# Reading a nanobody interface on a PilZ domain-containing protein

The surface this nanobody covers is a patch of β-strands and adjoining loops on a PilZ domain-containing protein from Acidobacteriota. It offers a nonpolar cluster of alanine, phenylalanine and valine, together with serines, a histidine and charged side chains.

Target sequence: MTKSRSQLDTSSKQGRQRRRFTRHRTDLPLTVTVLRQDGYVRLQGRCHEVAEAGLGGVISTALVSGEVVSLEFSIPDVSRPLVLRAVVRHRASFVHGFEFIGLSPEQRECILTFARPLPLVP

Starting nanobody: QVQLVETGGGSVQAGDSLTLSCAASERSFNVIVMGWYRQVPGKEREPVAALLISNGYTNYADSVEGRFTISRDNAKNTMYLRMSSLKPEDTAVYYCAAVESREDGGYYEYWGQGTQVTVSS

Predicted structure:
């Protein structure tokens, strides 16, 4: 949901709304590992969209915005699964928006190369 | 706005089966997922089952895996939760939910009013 009443003009960040990362449709098994009181819990779900800085996933466990998780998924033509840290930024029922944190340049390039030919999300 | 109405709740004995229905008021929407939550009084709602609309992928909470089945009838614009081998622990108010995408990259979330399921030992 976009909310903008005032603009910060010194940094000229109008591009914030125009600099959102392009999102692509995808369909990959997703494993989410989250820390709980009794240790780590692995959750199975599905990635339905991906971007340079994050992904959208469906899981039947309610995560809380701000939680740090580990995401694991496999990209075609990459022999090892990607294992990434991410923050839960949005949740609507079963759908979670994750923002990647601490991507290496190699991981970022791997994601971009994978996503580039995929259908765009409007 | 999409309105969701659950039906099919009731009282049954442990081991019985029950099917819940969730009818949507409109077909038009960019729905990503539909599913079921449940809530025991005094506790937070917990997810039960989800169905990804684009490809039919289903996901279940561990506590119901193998006993519950989520499905959808596109012609009737209705989602179902078939619950078998019911246990007293399944006693709750069951809510159906839907998530719709927005053009600005966010989501809309819709909830039904809930239907009571009571399982006696």
């Amino acid at each position: 949901m976009t909310k903008s009443r005032s603009q910060l003009d010194t940094s000229s960040k109008q591009g914030r709304q125009r600099r959102r990362f392009t999102r692509h449709r995808t369909d990959l098994p997703l494993t989410v590992t989250v820390l709980r009181q009794d240790g780590y819990v692995r959750l199975q779900g599905r990635c339905h969209e991906v971007a340079e800085a994050g992904l959208g996933g469906v899981i039947s466990t309610a995560l809380v915005s701000g939680e740090v998780v580990s995401l694991e998924f496999s990209i075609p033509d990459v022999s090892r699964p990607l294992v990434l840290r991410a923050v839960v930024r949005h949740r609507a029922s079963f759908v979670h928006g994750f923002e990647f944190i601490g991507l290496s340049p190699e991981q970022r390039e791997c994601i971009l190369t994978f996503a580039r030919p995929l259908p765009l999300v409007p | 706005q999409v309105q969701l109405v659950e039906t099919g709740g009731g009282s049954v004995q442990a081991g019985d089966s029950l099917t819940l229905s969730c009818a949507a008021s409109e077909r038009s929407f960019n729905v990503i997922v539909m599913g079921w939550y449940r809530q025991v009084p005094g506790k937070e709602r917990e997810p039960v089952a989800a169905l990804l609309i684009s490809n039919g992928y289903t996901n279940y909470a561990d506590s119901v895996e193998g006993r519950f089945t989520i499905s959808r009838d596109n012609a009737k614009n209705t989602m179902y939760l078939r619950m078998s081998s019911l246990k007293p622990e399944d006693t709750a108010v069951y809510y159906c939910a839907a998530v719709e995408s927005r053009e600005d990259g966010g989501y809309y979330e819709y909830w039904g009013q809930g239907t009571q399921v009571t399982v006696s030992s």

All structures and outcomes here are computed predictions, untested by experiment. Numbering runs sequentially along each chain rather than following an antibody scheme. Each mutant is made from, and compared with, the current lead, meaning the best design so far.

## Tyr108→Arg

Q: Binder Tyr108, in the CDR3 loop, has no lasting contact with the target. Does arginine here make a difference?

A: Predicted affinity is higher, and the mutant becomes the current lead. Arg108 makes no lasting contact either, but binder Tyr107 now meets target His48 and hydrogen-bonds to target Glu49, while binder Trp111 reaches target Ser93. The benefit may be indirect.

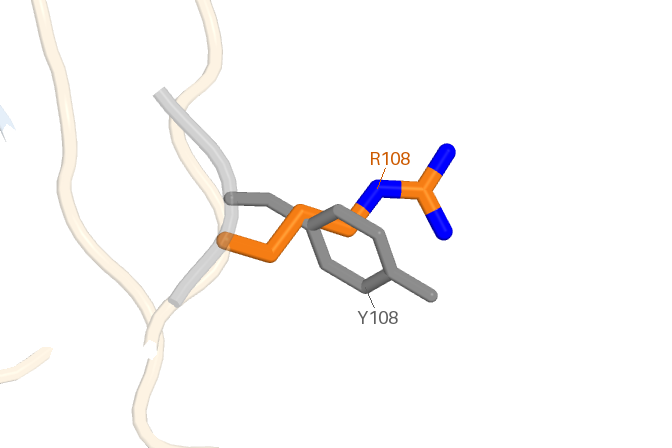
Tyr108→Arg, with the old side chain gray and the new one orange; target residues, otherwise blue, are too distant to appear. The close-ups each come from a single predicted structure, whose polar contacts are dashed; the text goes by what most predictions agree on, which may be fewer bonds.

## Ile32→Phe

Q: Binder Ile32, in CDR1, only grazes target His48. What does phenylalanine do?

A: The predicted effect is positive, and the mutation is kept. Phe32 rests against target His48 and Val95, so its broad ring probably fills space that isoleucine leaves open.

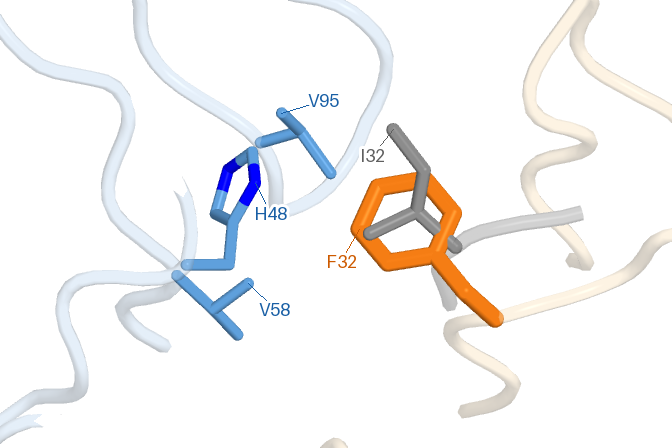
Ile32→Phe with target His48, Val58 and Val95.

## Asn59→Tyr/Tyr107→Val

Q: Binder Asn59, in CDR2, hydrogen-bonds to target Ser60 and the backbone of target Gln44. Binder Tyr107 contacts target His48, Glu49 and Val95. What if they become tyrosine and valine?

A: Predicted affinity is much lower, so the current lead stands. Tyr59 lies against target Gly45, Arg46 and Ser60 without the hydrogen bonds, and Val107 merely brushes target Ala92. Either loss could be responsible.

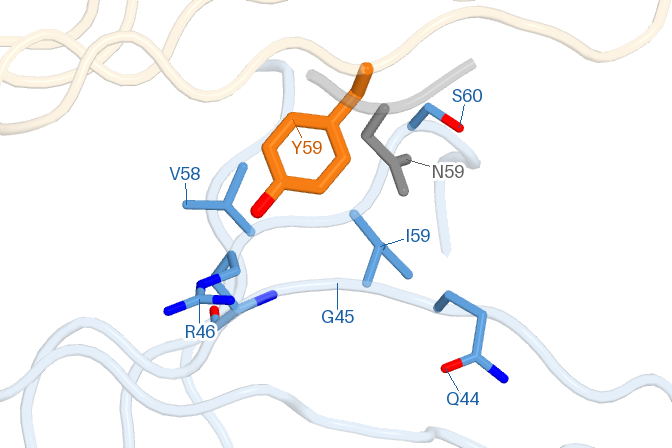
Asn59→Tyr with target Gln44 to Arg46 and Val58 to Ser60.

## Glu103→Trp

Q: Binder Glu103, in CDR3, just reaches target Pro122. How does a large aromatic fare here?

A: Predicted affinity is essentially unchanged, and Glu103 stays. Tryptophan makes the same faint contact, suggesting a position at the fringe of the interface.

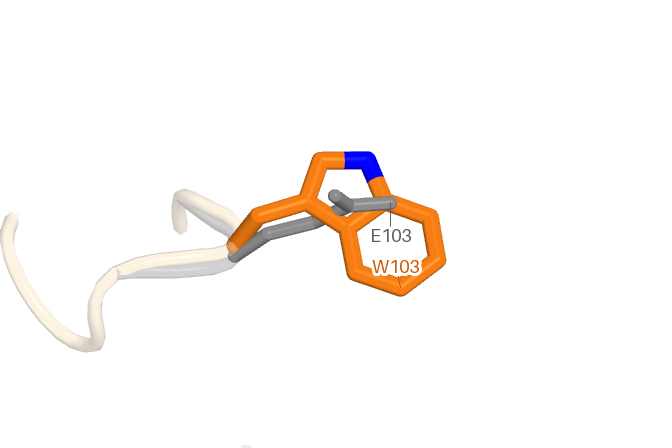
Glu103→Trp, with the old binder overlaid on the new pose and no target residue near enough to draw.

## Tyr57→Leu

Q: Binder Tyr57, in CDR2, lies against target Gly45 and Arg46. What happens with leucine?

A: The predicted effect is strongly negative, and the mutant is dropped. Leu57 only skims target Asp27 and Arg46, and binder Trp111 leaves target Ser93. A flat ring probably covers the strand at glycine better than a branched side chain can.

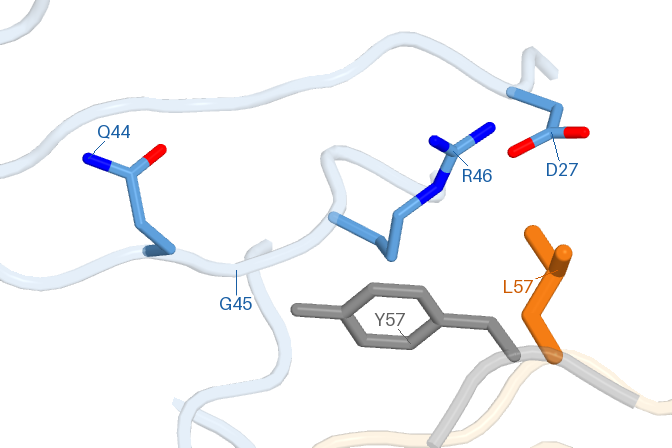
Tyr57→Leu with target Asp27, Gln44, Gly45 and Arg46.

## Tyr57→Asp

Q: What if the same tyrosine, resting on target Gly45 and Arg46, gives way to negatively charged aspartate?

A: Predicted affinity is lower, so tyrosine remains. Asp57 forms a salt bridge with target Arg46 but sits near the like charge of target Asp27; binder Ala97 also gains contact with target Phe94. The bridge may partly offset the missing ring.

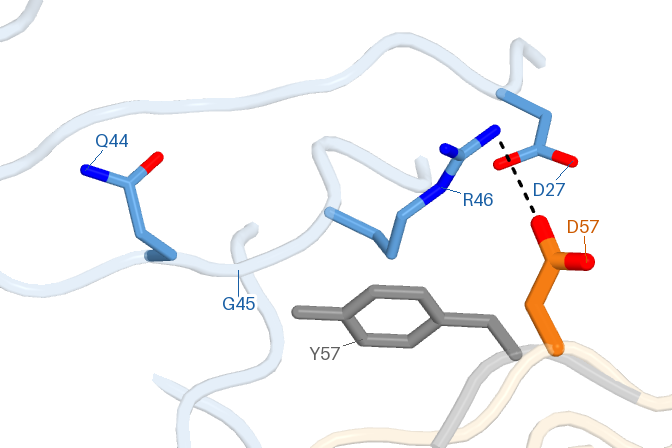
Tyr57→Asp with target Asp27, Gln44, Gly45 and Arg46.

## Phe32→Tyr/Val33→His

Q: In CDR1, binder Phe32 contacts target His48 and Val95, and binder Val33 contacts target Phe94 and Val95. What comes of making both more polar?

A: Much lower predicted affinity rules the pair out. Tyr32 hydrogen-bonds to target Glu49 but leaves target Val95, His33 keeps valine's partners, and binder Asn59 loses some hydrogen bonding to target Ser60. Polar groups may suit this nonpolar patch poorly, though neither mutation is tested alone.

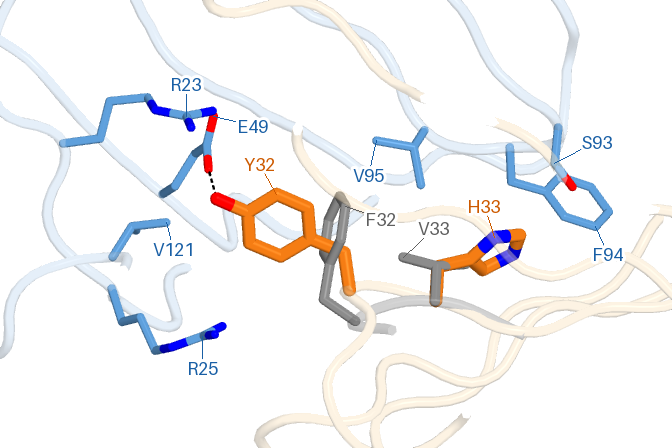
Phe32→Tyr/Val33→His, with the old binder overlaid on the new pose, near target Glu49, Phe94 and Val95.

## Tyr57→Asn

Q: How does neutral, polar asparagine do in place of binder Tyr57, over target Gly45 and Arg46?

A: Predicted affinity is far lower, and the mutation is discarded. Asn57 hardly reaches target Gln44, and the nanobody repositions, taking its Phe32 off target His48 and Val95. The tyrosine ring seems to help set the binding orientation.

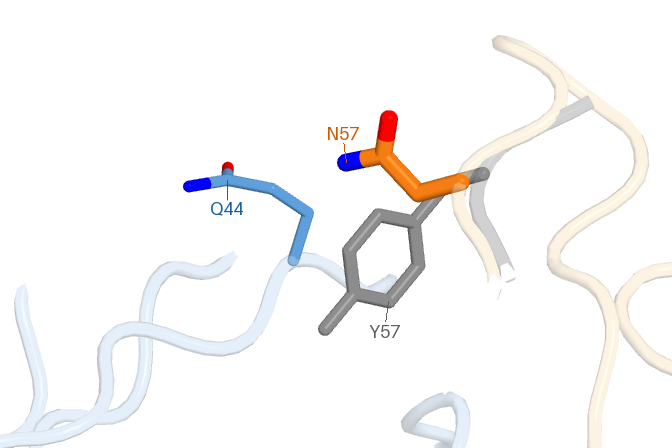
Tyr57→Asn, with the old binder overlaid on the new pose, beside target Gln44.

## Val99→Tyr

Q: Binder Val99, in CDR3, sits against target Ala92 and Val95. What does the larger tyrosine bring?

A: It has a large negative predicted effect, so valine stays. Tyr99 touches the same residues, but binder Tyr37, Asn59 and Gly105 lose hydrogen bonds to target Arg91, Ser60 and Arg23, respectively. The extra bulk may wedge the surfaces apart.

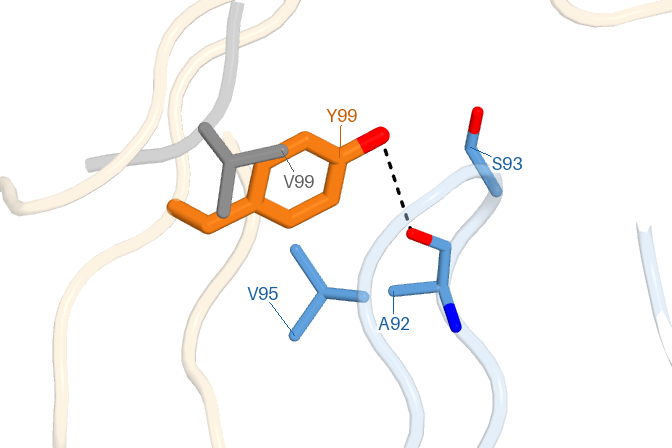
Val99→Tyr with target Ala92, Ser93 and Val95.

## Gly35→Met/Leu52→Met

Q: Binder Gly35, in CDR1, lightly touches target Phe94, and binder Leu52, in CDR2, leans on target Arg46. What if both become methionine?

A: Predicted affinity is much lower, and neither is kept. Met35 meets target Ser93 and Phe94, and Met52 turns to target His48. Binder Val33 loses target Phe94, and binder Tyr37 its hydrogen bond to target Arg91. Crowding is plausible, but the two mutations cannot be separated.

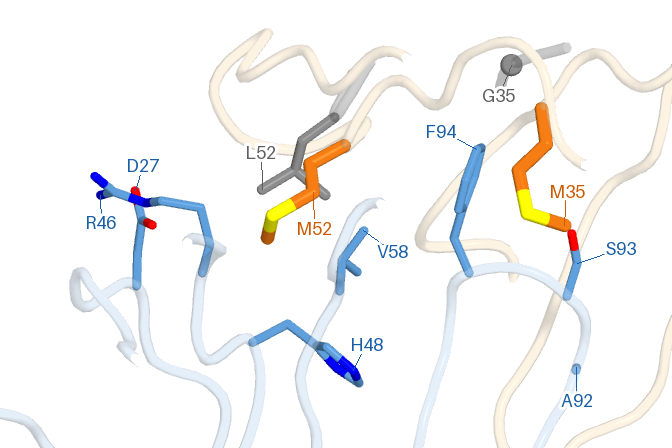
Gly35→Met/Leu52→Met with target residues including Arg46, His48, Ser93 and Phe94.

## Asn55→Tyr/Tyr57→Pro

Q: In CDR2, binder Asn55 hydrogen-bonds to target Asp27, while binder Tyr57 covers target Gly45 and Arg46. What follows from tyrosine at 55 and proline at 57?

A: The predicted effect is strongly negative, leaving the current lead in place. Tyr55 rests on target Thr26 and Asp27 without the hydrogen bond, and Pro57 has no stable contact. Losing the ring at 57 could suffice, although position 55 may contribute.

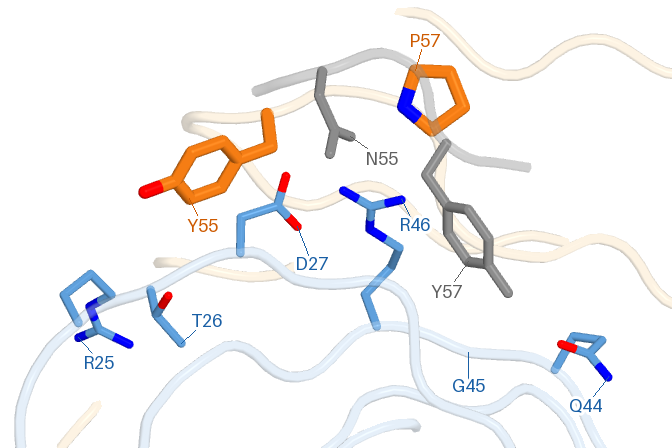
Asn55→Tyr/Tyr57→Pro with target Arg25 to Asp27 and Gln44 to Arg46.

## Val33→Trp

Q: Binder Val33 nestles against target Phe94 and Val95. How does tryptophan compare?

A: Predicted affinity is far lower, and valine is retained. Trp33 also reaches target Val58 and Ser93, but the nanobody moves, and its framework residue Tyr37 loses hydrogen bonds to target Arg91 and Ser93. The ring is probably too large for the original fit.

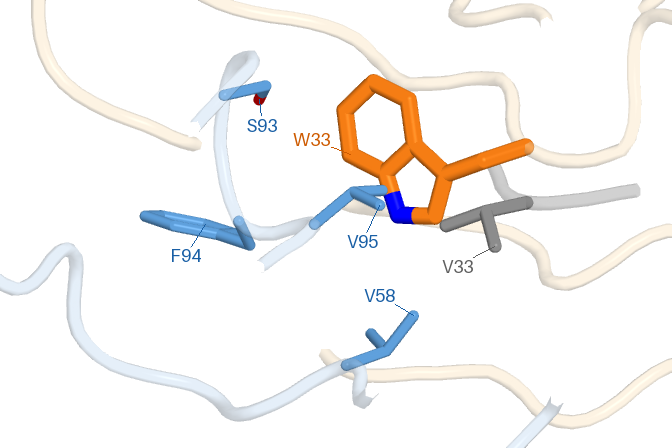
Val33→Trp with target Val58, Ser93, Phe94 and Val95.

## Ser28→Asn/Ser101→Glu

Q: Neither binder Ser28, in CDR1, nor binder Ser101, in CDR3, consistently touches the target. What do asparagine and glutamate change?

A: Predicted affinity is higher, and both join the current lead. Asn28 stays out of contact, while Glu101 forms a salt bridge with target Arg25. That bridge may outweigh the nearby like charge of target Glu49 and the loss of hydrogen bonds from binder Gly105 and Tyr107, but neither mutation can be credited alone.

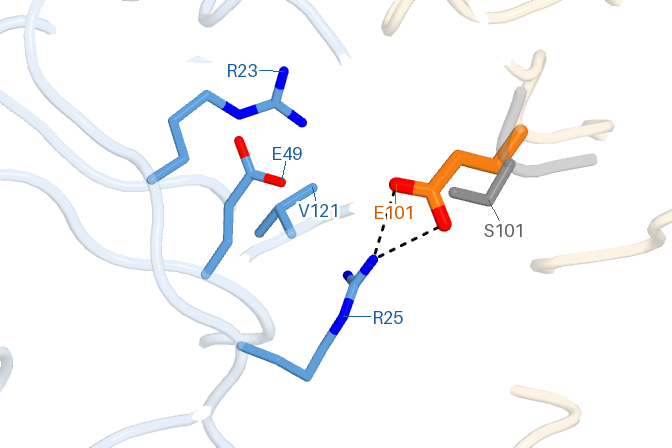
Ser101→Glu with target Arg23, Arg25, Glu49 and Val121.

## Glu103→Ser

Q: Binder Glu103 now grazes target Lys3, Ser4 and Pro122. Does a small, neutral serine matter?

A: The predicted effect is neutral, so glutamate stays. Ser103 brushes only target Pro122, again consistent with a peripheral position. Binder Glu109 loses its hydrogen bond to the backbone of target Ser93 at no evident cost.

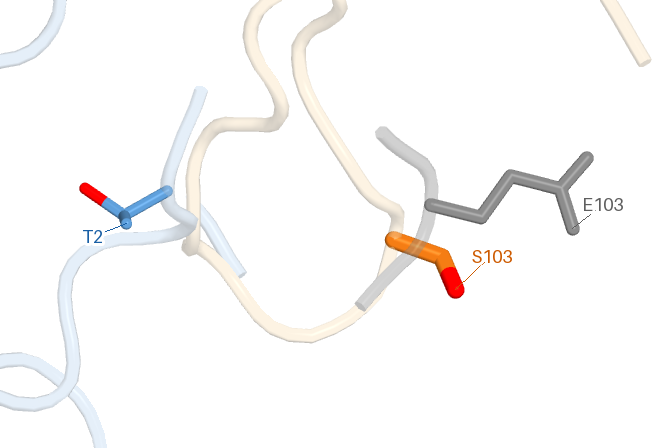
Glu103→Ser with target Thr2.

## Asn55→Trp

Q: Binder Asn55 hydrogen-bonds to target Asp27. What happens when tryptophan takes its place?

A: Predicted affinity is lower, and the mutant is set aside. Trp55 still hydrogen-bonds to target Asp27 and lies against both it and target Arg25. These contacts do not explain the decline.

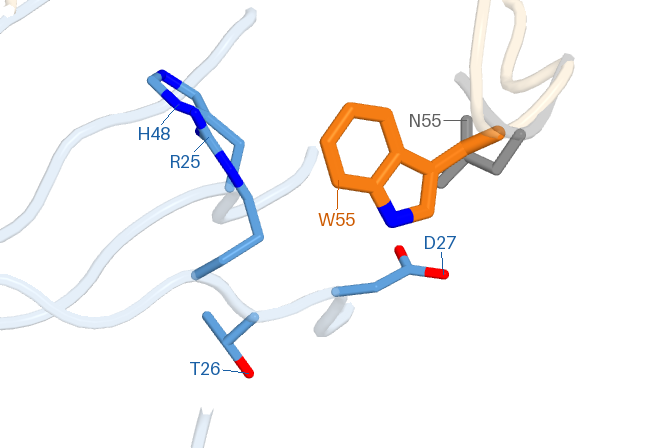
Asn55→Trp, with the old binder overlaid on the new pose, near target Arg25, Thr26, Asp27 and His48.

## Asn30→Ser

Q: Binder Asn30, in CDR1, has no regular partner on the target. What does serine do?

A: Predicted affinity stays about level, and the mutation is not adopted. Ser30 finds no partner either, although the backbone of binder Gly105 regains its hydrogen bond to target Arg23.

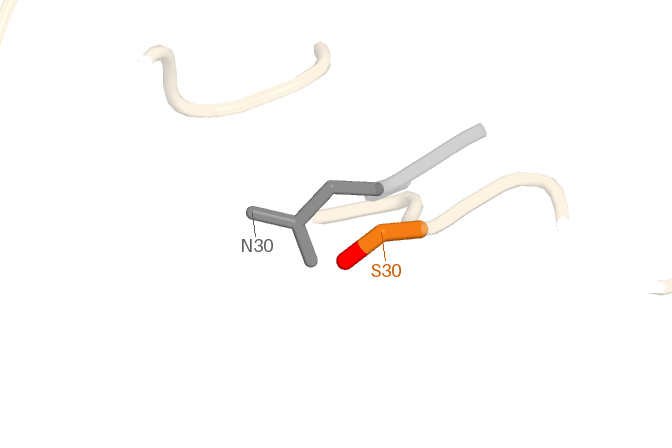
Asn30→Ser, with no target residue close enough to show.

## Gly35→Ser/Asn59→Leu

Q: Binder Gly35 skims target Phe94, and binder Asn59 touches target Ile59 while hydrogen-bonding to target Gln44 and Ser60. How do serine and leucine fare?

A: The predicted effect is large and negative, so both are dropped. Ser35 hydrogen-bonds to target Ser93 and meets target Phe94, while Leu59 lies along target Val58 to Ser60, and the nanobody settles differently. Leucine's side chain cannot hydrogen-bond, which may matter, as may the added volume at 35.

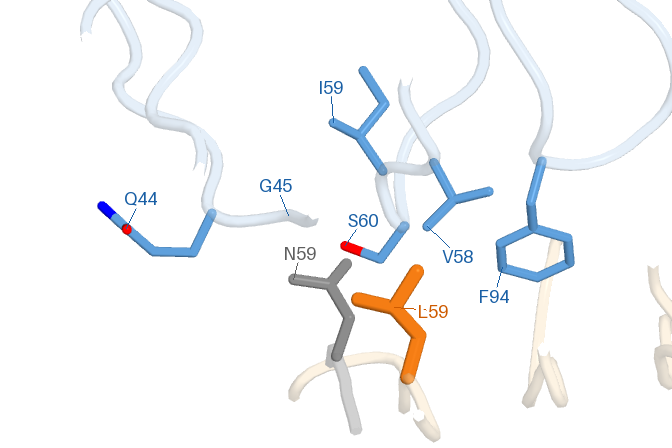
Asn59→Leu with target Gln44, Gly45, Val58 to Ser60 and Phe94.

## Arg102→Leu

Q: Binder Arg102, in CDR3, makes no persistent target contact. What if nonpolar leucine replaces it?

A: Predicted affinity is about the same, and arginine remains. Leu102 is equally detached, which probably explains the indifference.

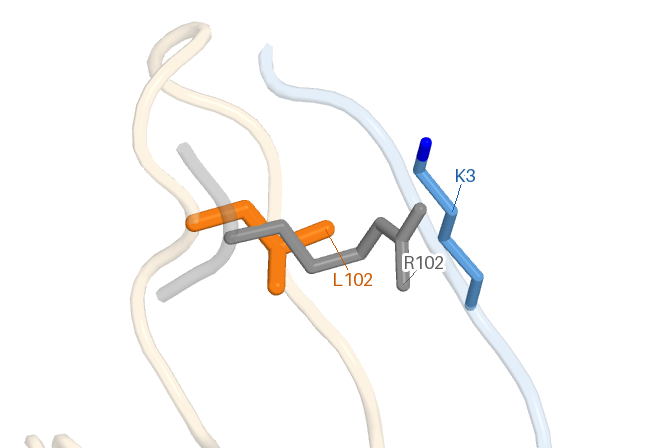
Arg102→Leu with target Lys3.

## The resulting design

The best design carries Ser28→Asn/Ile32→Phe/Ser101→Glu/Tyr108→Arg. Its predicted affinity is much higher than that of the starting nanobody, and its interface is modelled with confidence.

Final sequence: QVQLVETGGGSVQAGDSLTLSCAASERNFNVFVMGWYRQVPGKEREPVAALLISNGYTNYADSVEGRFTISRDNAKNTMYLRMSSLKPEDTAVYYCAAVEEREDGGYREYWGQGTQVTVSS

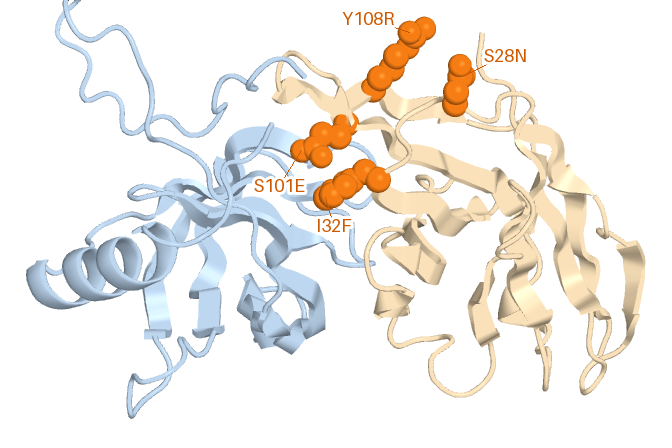
The final complex, with the target pale blue, the binder pale orange and the side chains that differ from the start as orange spheres.

## What this target wants from a binder

The predictions favor a close fit around target Ala92 to Val95. On the binder, that means phenylalanine at 32 and compact valines at 33 and 99, supported by Tyr37, Pro47, Ala50, Tyr107, Glu109 and Trp111.

In CDR2, they favor tyrosine at 57 over target Gly45 and Arg46, with small hydrogen-bonding asparagines at 55, facing target Asp27, and at 59, facing target Gln44 and Ser60. They also favor binder Arg108, apparently indirectly, and binder Glu101 near target Arg25, tested only alongside binder Asn28.

The predictions argue against replacing binder Tyr57 or putting bulky rings at binder positions 33, 55 and 99, even when new contacts appear. Binder Gly35 and Asn59 also look worth preserving, though that evidence comes from paired mutations. The changes tried at binder positions 30, 102 and 103 leave predicted affinity about where it is.